# Reshaping a minibinder against a Lygus hesperus protein

The surface covered by the binder was mostly helical, a patch of aromatic and aliphatic side chains bordered by charged ones. It belonged to tubulin polymerization-promoting protein family member 2 from Lygus hesperus.

Target sequence: MPENAVISSDLKALYEELYKVYTRYCQLGNHHTTTHLDSRSWKKLVMESGLLGGTYTRNDIDLTFVRVRTRQSNTINFEQFLQALDEVAHRSHNDINQVIYKVCSFYSSYTCDIPLPYSLCIHRSPL

Starting minibinder, 65 residues: MKEKEEKSEDRMAEALVEVAEDSGSIELIDGFAKFLERRAKRKNNKRYRKAAKLIKAILKRAEKQ

Modelled complex:
Amino acid sequence: MPENAVISSDLKALYEELYKVYTRYCQLGNHHTTTHLDSRSWKKLVMESGLLGGTYTRNDIDLTFVRVRTRQSNTINFEQFLQALDEVAHRSHNDINQVIYKVCSFYSSYTCDIPLPYSLCIHRSPL
Amino acid sequence: MKEKEEKSEDRMAEALVEVAEDSGSIELIDGFAKFLERRAKRKNNKRYRKAAKLIKAILKRAEKQ
């Protein structure tokens, strides 16, 4: 069934893009790496992607990072990043793919040429 | 909403396996495997368990490089 392959392909592209977003925010951090996301960059990602609202508040941003990080580390890896997004989704009562879509949509509209639904890009005024 | 969420999550497992198969990044492959394993336990989801096992096999193959 070609439709099933196309649907899987759409989610495939989304999760490939998510990894790119993670690595870019790692590079913007103090460590300038592709494998370690610090708390400042995590907060920046959350705020820029428009993930705040309702039951997921500004206070939750730092708590989410602390809950997923290794106790002796001040950064999170990609697996922990996925867990953090899962926590955002759970606390927001949203599907994780909706959260990931918001993250990838903002990043795409901010740094990429390809338009995504404008209504999902509310973190910044793009004009 | 709940029915759409369940169907969407089932498709997620399939997509993550496909991304892992095409990726050369150990961090991505390991991350997806651990993420799906955690979700499989939380949601008691057979599809997530199966996908996590497949991605772990991909990881082992990649680590031998």

Target Leu11, Tyr15, Tyr19, Phe78, Leu82 and Ile96 formed the patch, with target Lys12, Glu16, Glu79 and Asp86 around it. The binder laid its first two helices and their connecting loop across this surface.

Each trial made one or more replacements in the template, meaning the best binder so far, and was judged against it. All structures and shifts in binding came from computation, with none measured in an experiment.

## Trial 1: Glu14Thr, Phe32Thr and Arg38Gln

Glu14Thr, Phe32Thr and Arg38Gln made the design far less likely to bind, by the model. On the second helix, Phe32 had nestled against target Tyr15, Phe78 and Leu82, whereas the small, polar threonine held no lasting contact. Gln38 gave up arginine's salt bridge to target Glu79, and position 14 lay off the interface. Elsewhere, binder Ser25 lost its hold on target Tyr19. Reduced hydrophobic burial was a plausible cause, though it was not tested alone.

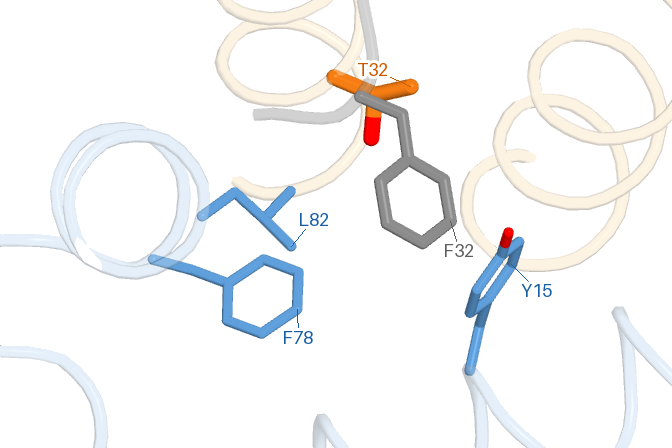
Phe32Thr is shown with the old side chain in gray, the new one in orange, and target Tyr15, Phe78 and Leu82 in blue. Dashes in these pictures mark polar contacts in a single prediction; a bond that most other predictions lack is treated as absent in the text.

## Trial 2: Phe35Gln

With Phe35Gln alone, predicted binding became far less likely. The ring, on the second helix, had rested against target Leu82, Asp86 and Ile96, and without it the binder could not be placed reliably. A polar amide was probably a poor cover for this largely nonpolar spot.

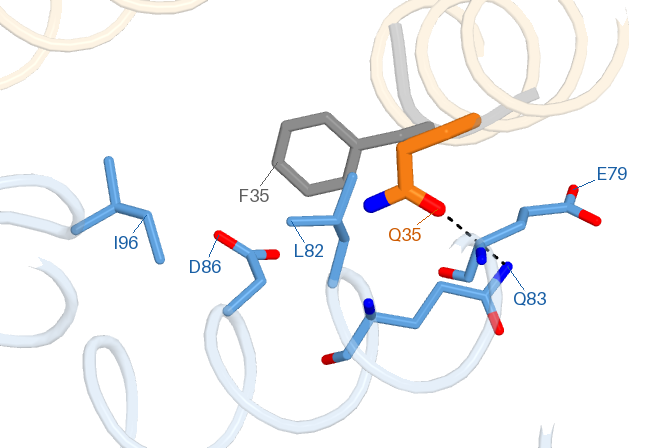
Phe35Gln is shown near target Leu82, Asp86 and Ile96.

## Trial 3: Ser8Ile, Arg11Val and Ala15Gly

The model found binding much less likely after Ser8Ile, Arg11Val and Ala15Gly, all in the first helix. Ile8 stayed at the fringe, and Val11 gained contact with target Ile7 and Leu11. Gly15, however, lacked the methyl group that had met target Leu11. Glycine also tends to loosen helices, so it may have cost both contact and stability.

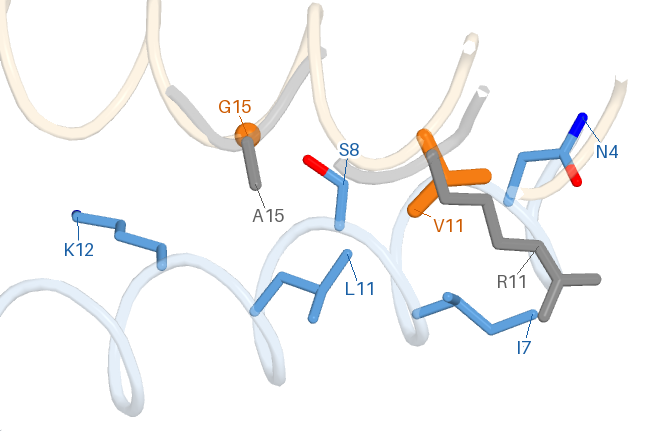
Arg11Val and Ala15Gly appear beside target Ile7, Ser8, Leu11 and Lys12.

## Trial 4: Glu27Ile, Lys34Phe and Arg42Gln

Combining Glu27Ile, Lys34Phe and Arg42Gln left the design far less likely to bind in the model. In the template, Glu27 had hydrogen-bonded to the backbone of target Phe78, Lys34 had lain against target Glu79, and Arg42 had paired with target Asp86. The variant had no dependable placement, but removing positive charges opposite an acidic border may have contributed.

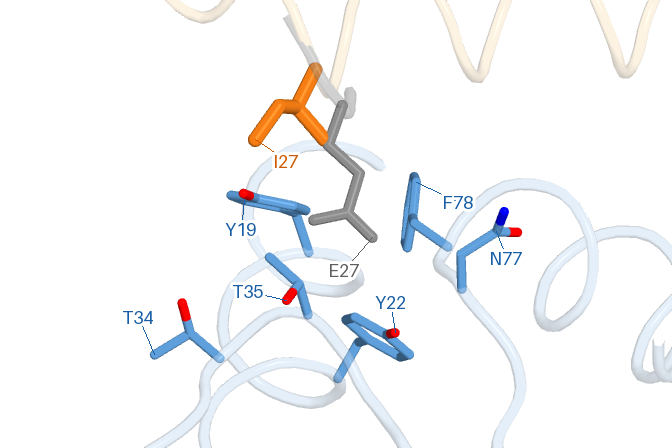
Glu27Ile is drawn with target Tyr19, Thr35 and Phe78.

## Trial 5: Glu5Ser, Leu28Phe and Arg38Lys

Glu5Ser, Leu28Phe and Arg38Lys sharply lowered the modelled likelihood of binding. Position 5 was away from the target, and Phe28 met target Tyr19 and Phe78 as leucine had. Lys38 kept the salt bridge to target Glu79 but lost a hydrogen bond to target Gln83. These modest differences did not explain so large a drop.

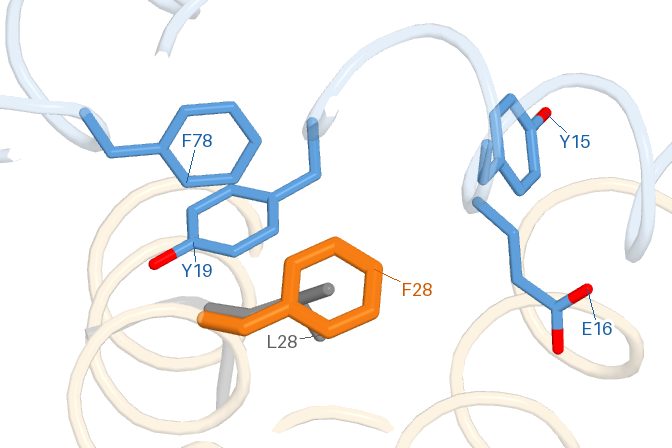
Leu28Phe is shown among target Tyr15, Glu16, Tyr19 and Phe78.

## Trial 6: Met1Ser, Glu18Thr and Phe32Arg

A design carrying Met1Ser, Glu18Thr and Phe32Arg was predicted to be far less likely to bind. No trustworthy complex emerged. Met1 had been free of the target and Glu18 had only grazed target Lys12, so suspicion fell on Arg32, which would have brought a charge among target Tyr15, Phe78 and Leu82.

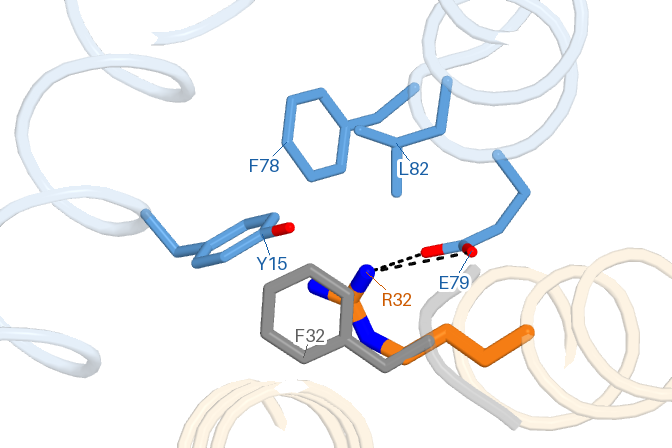
Phe32Arg appears with target Tyr15, Phe78, Glu79 and Leu82.

## Trial 7: Glu9Gln, Val19Ala and Phe35Leu

By the model, Glu9Gln, Val19Ala and Phe35Leu made binding far less likely. Position 9 had no stable partner, while Ala19 drew back from target Lys12 and Glu16. Leu35 still reached target Leu82, Asp86 and Ile96. It may have filled that space less fully than the ring, although the contacts did not settle the cause.

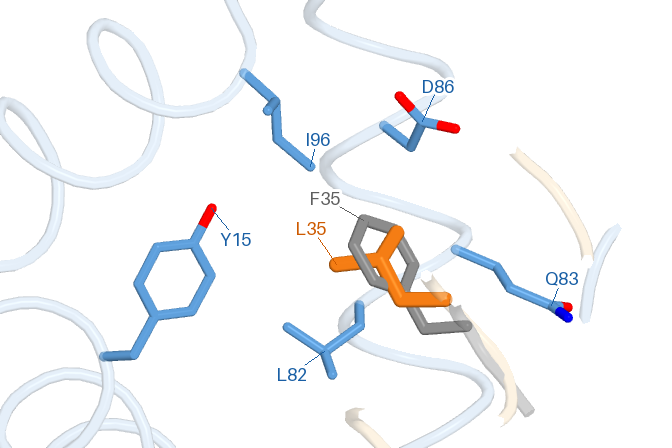
Phe35Leu is drawn beside target Leu82, Asp86 and Ile96.

## Trial 8: Ser25Asp

Ser25Asp made the design more likely to bind, by the model. From the loop between the first two helices, both serine and aspartate leaned on target Tyr19 and hydrogen-bonded to it. A carboxylate accepts hydrogen bonds strongly from a tyrosine hydroxyl, which may explain a gain without any new partner. This design became the template.

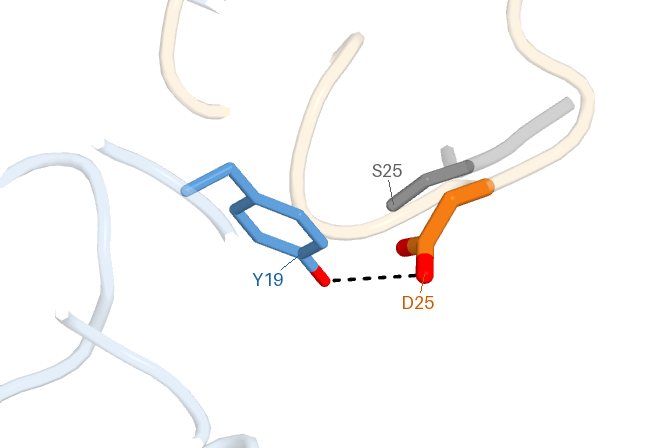
Ser25Asp is shown next to target Tyr19.

## Trial 9: Arg11Glu, Val19Ala and Arg38Ile

After Arg11Glu, Val19Ala and Arg38Ile, predicted binding was about as likely as before. Position 11 remained marginal, and Ala19 kept contact with target Glu16 but not Lys12. Ile38 still met target Gln83, without the hydrogen bond or the salt bridge to target Glu79. Those polar links seemed dispensable in this combination, and the template stayed unchanged.

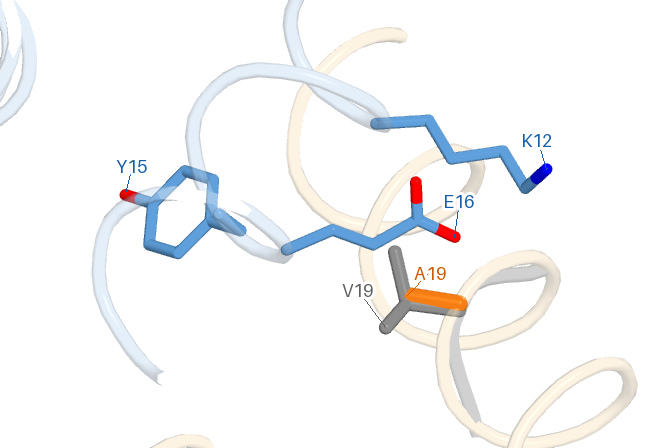
Val19Ala appears with target Lys12, Tyr15 and Glu16.

## Trial 10: Val19Ala, Glu27His and Arg38Lys

The model judged binding more likely with Val19Ala, Glu27His and Arg38Lys. His27, early in the second helix, stayed against target Thr35 but let go of target Tyr19 and Phe78. Ala19 retained target Glu16, Lys38 bridged to target Glu79, and binder Phe35 gained contact with target Gln83.

Ala19 and Lys38 had each appeared in unsuccessful combinations, which made histidine a tempting explanation, perhaps through removing a negative charge near an acidic surface. Its effect was not isolated, and all three replacements entered the template.

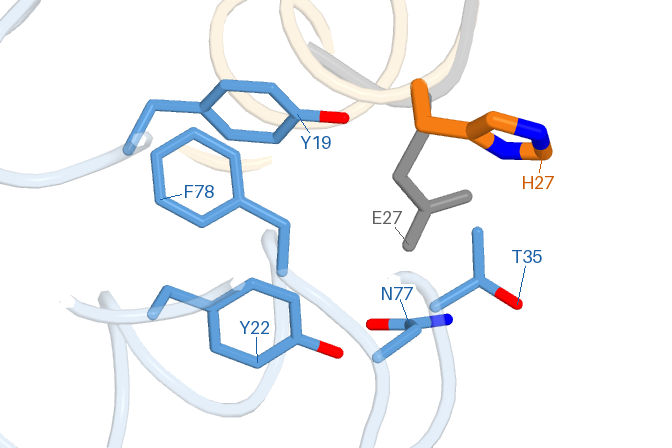
Glu27His is drawn near target Tyr19, Thr35 and Phe78.

## Trial 11: Leu28Met

Leu28Met left the computed likelihood of binding essentially unchanged. Leucine had touched target Tyr19, and the longer, flexible methionine also reached target Glu16. The added reach brought no evident benefit, so the template kept leucine.

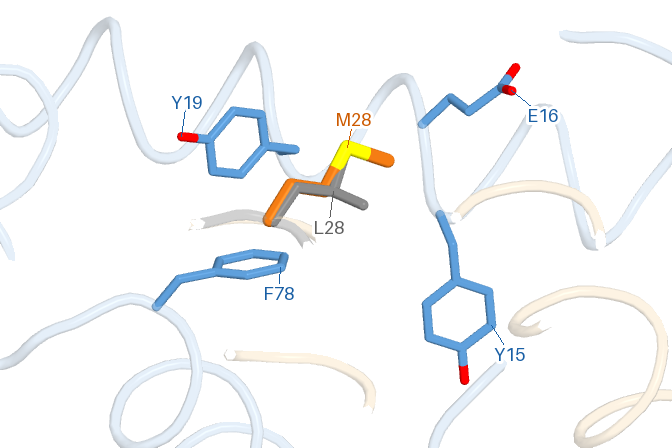
Leu28Met is shown with target Tyr15, Glu16, Tyr19 and Phe78.

## Trial 12: Ala15Leu, Asp22Thr and Phe35Tyr

With Ala15Leu, Asp22Thr and Phe35Tyr, the design was much less likely to bind, according to the model. Its position on the target became uncertain, and each replacement offered a possible reason. Leu15 may have crowded target Leu11 and Lys12, where alanine had fitted. Thr22 could not keep the salt bridge to target Lys12, and Tyr35 added a hydroxyl to a ring that had faced target Leu82 and Ile96.

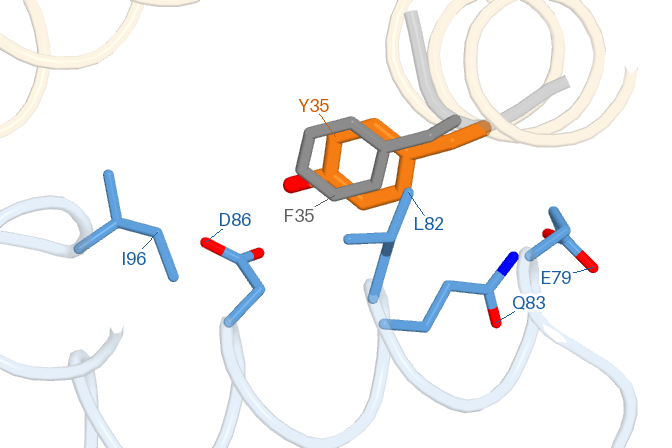
Phe35Tyr appears among target Leu82, Gln83, Asp86 and Ile96.

## Trial 13: Arg11Ile

Arg11Ile made binding neither clearly more nor less likely in the model. Arginine had lain along target Ile7 and Ser8, whereas isoleucine met target Val6, Ser8 and Leu11. Binder Met12 shifted from target Tyr15 to target Leu11. This edge of the interface apparently traded comparable contacts, and the replacement was not kept.

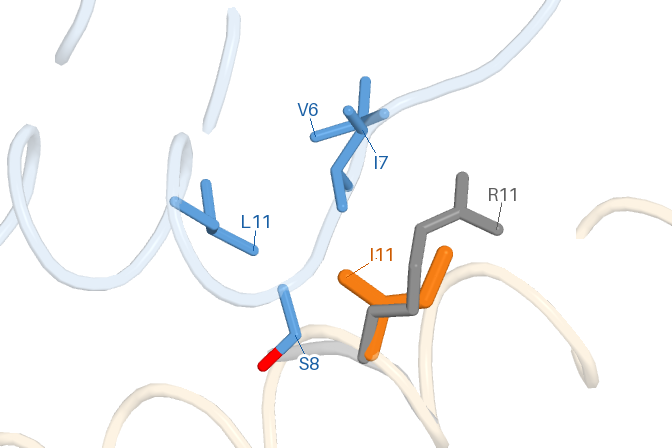
Arg11Ile is drawn beside target Val6, Ile7, Ser8 and Leu11.

## Trial 14: Lys4Gln, Gly31Leu and Phe32Met

The predicted chance of binding fell steeply with Lys4Gln, Gly31Leu and Phe32Met. The variant could not be positioned with any certainty. Lys4 had been outside the interface, but Gly31 had skimmed target Phe78, Glu79 and Leu82, where a leucine might have lacked room. Losing the neighboring Phe32 ring could also have mattered.

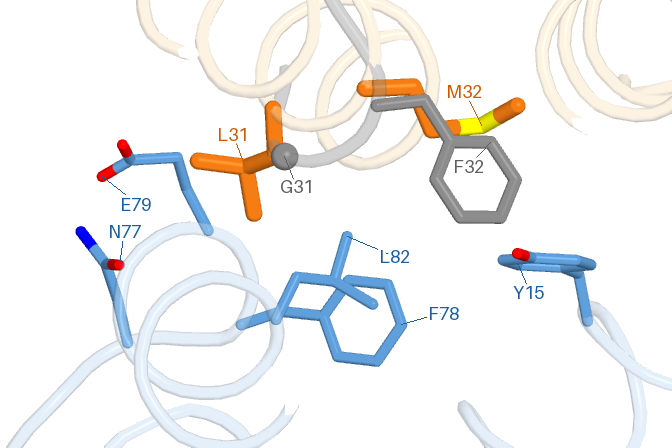
Gly31Leu and Phe32Met are shown with target Tyr15, Phe78, Glu79 and Leu82.

## Trial 15: Met1Asn, Leu28Met and Phe32Leu

Together, Met1Asn, Leu28Met and Phe32Leu gave a design more likely to bind, by the model. Asn1 stayed off the target, and Met28 again spanned target Glu16 and Tyr19. Leu32 kept target Phe78 but gave up target Tyr15 and Leu82, while binder Met12 and Ala19 also lost contacts.

The contacts therefore did not explain the gain. Since Leu28Met alone had been neutral, one possibility was that Met28 and Leu32, a helical turn apart, fitted better as a pair. All three replacements were carried into the template.

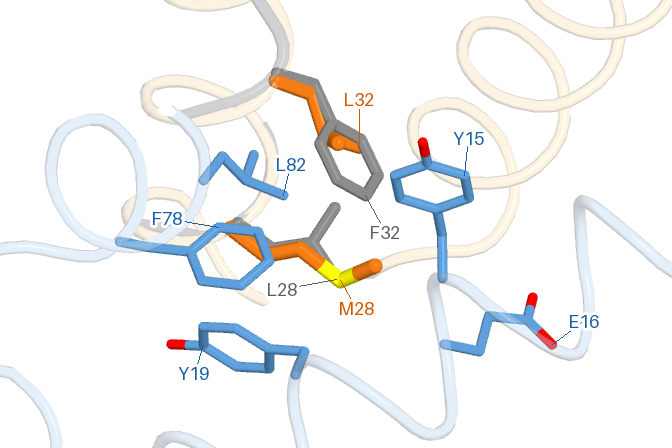
Phe32Leu and Leu28Met appear with target Tyr15, Glu16, Tyr19, Phe78 and Leu82.

## Trial 16: Met28Phe, Asn44Arg and Lys53Arg

The model rated binding about equally likely after Met28Phe, Asn44Arg and Lys53Arg. Positions 44 and 53, in a loop and the third helix, did not engage the target. Phe28 added target Tyr15 and Phe78 to methionine's partners, but binder Leu32 lost target Phe78, suggesting that the two side chains competed for that surface. The template was retained.

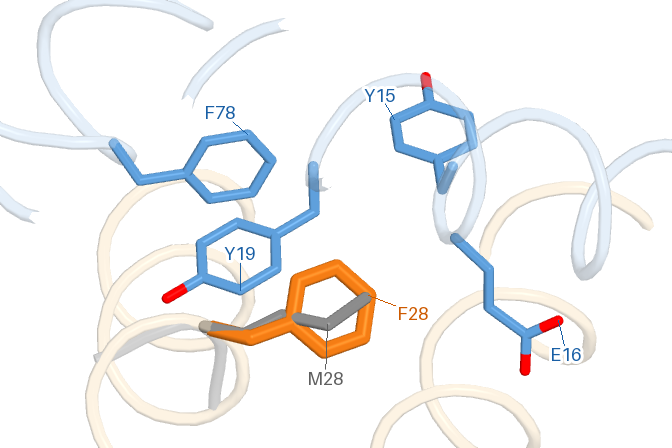
Met28Phe is drawn among target Tyr15, Glu16, Tyr19 and Phe78.

## Trial 17: Glu18Asp, Gly31Arg and Phe35Asn

Glu18Asp, Gly31Arg and Phe35Asn made predicted binding far less likely. No reliable bound arrangement was found. The shorter Asp18 may have lost glutamate's contact with target Lys12. The other replacements echoed earlier setbacks, putting bulk at position 31 and a polar amide where Phe35 had covered target Leu82, Gln83 and Ile96.

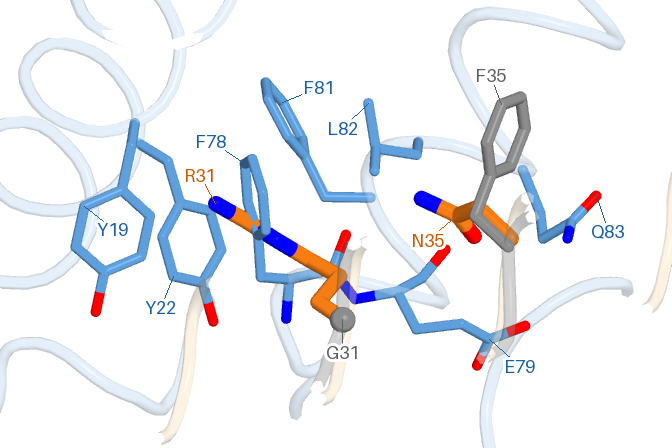
Phe35Asn and Gly31Arg are laid onto the earlier design's pose, near target Phe78, Glu79, Leu82 and Gln83.

## The resulting design

The best design overall came from trial 15 and carried Met1Asn, Val19Ala, Ser25Asp, Glu27His, Leu28Met, Phe32Leu and Arg38Lys. By the model, it was far more likely to bind than the starting design, and its interface was predicted with confidence.

Final sequence: NKEKEEKSEDRMAEALVEAAEDSGDIHMIDGLAKFLEKRAKRKNNKRYRKAAKLIKAILKRAEKQ

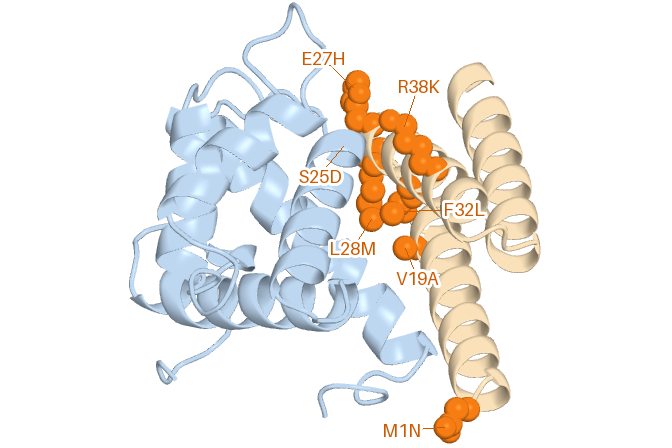
The final complex is shown with the target in pale blue, the binder in pale orange, and side chains that differ from the start as orange spheres.

## What the target wanted from a binder

The predictions favored a hydrophobic face on the binder's second helix, with Phe35 over target Leu82 and Ile96, Leu32 against target Phe78, and a nonpolar residue such as Met28 beside target Tyr19. In the loop, aspartate at position 25, bonded to that same tyrosine, was the only gain traced to a single replacement.

Around this center, the favored design matched charges, pairing binder Asp22 with target Lys12, binder Lys38 with target Glu79, and binder Arg39 and Arg42 with target Asp86. Binder Leu16 covered target Tyr15, and binder His27 met target Thr35. Binder positions 11, 19 and 38 accepted some variety.

The clearest thing to avoid was a polar replacement for Phe35, and no design lacking that phenylalanine fared well. On weaker evidence from combined replacements, the predictions also disfavored polar or charged residues at binder position 32, bulk in place of Gly31, shrinking or enlarging Ala15, and removing the positive charges of Lys34 and Arg42.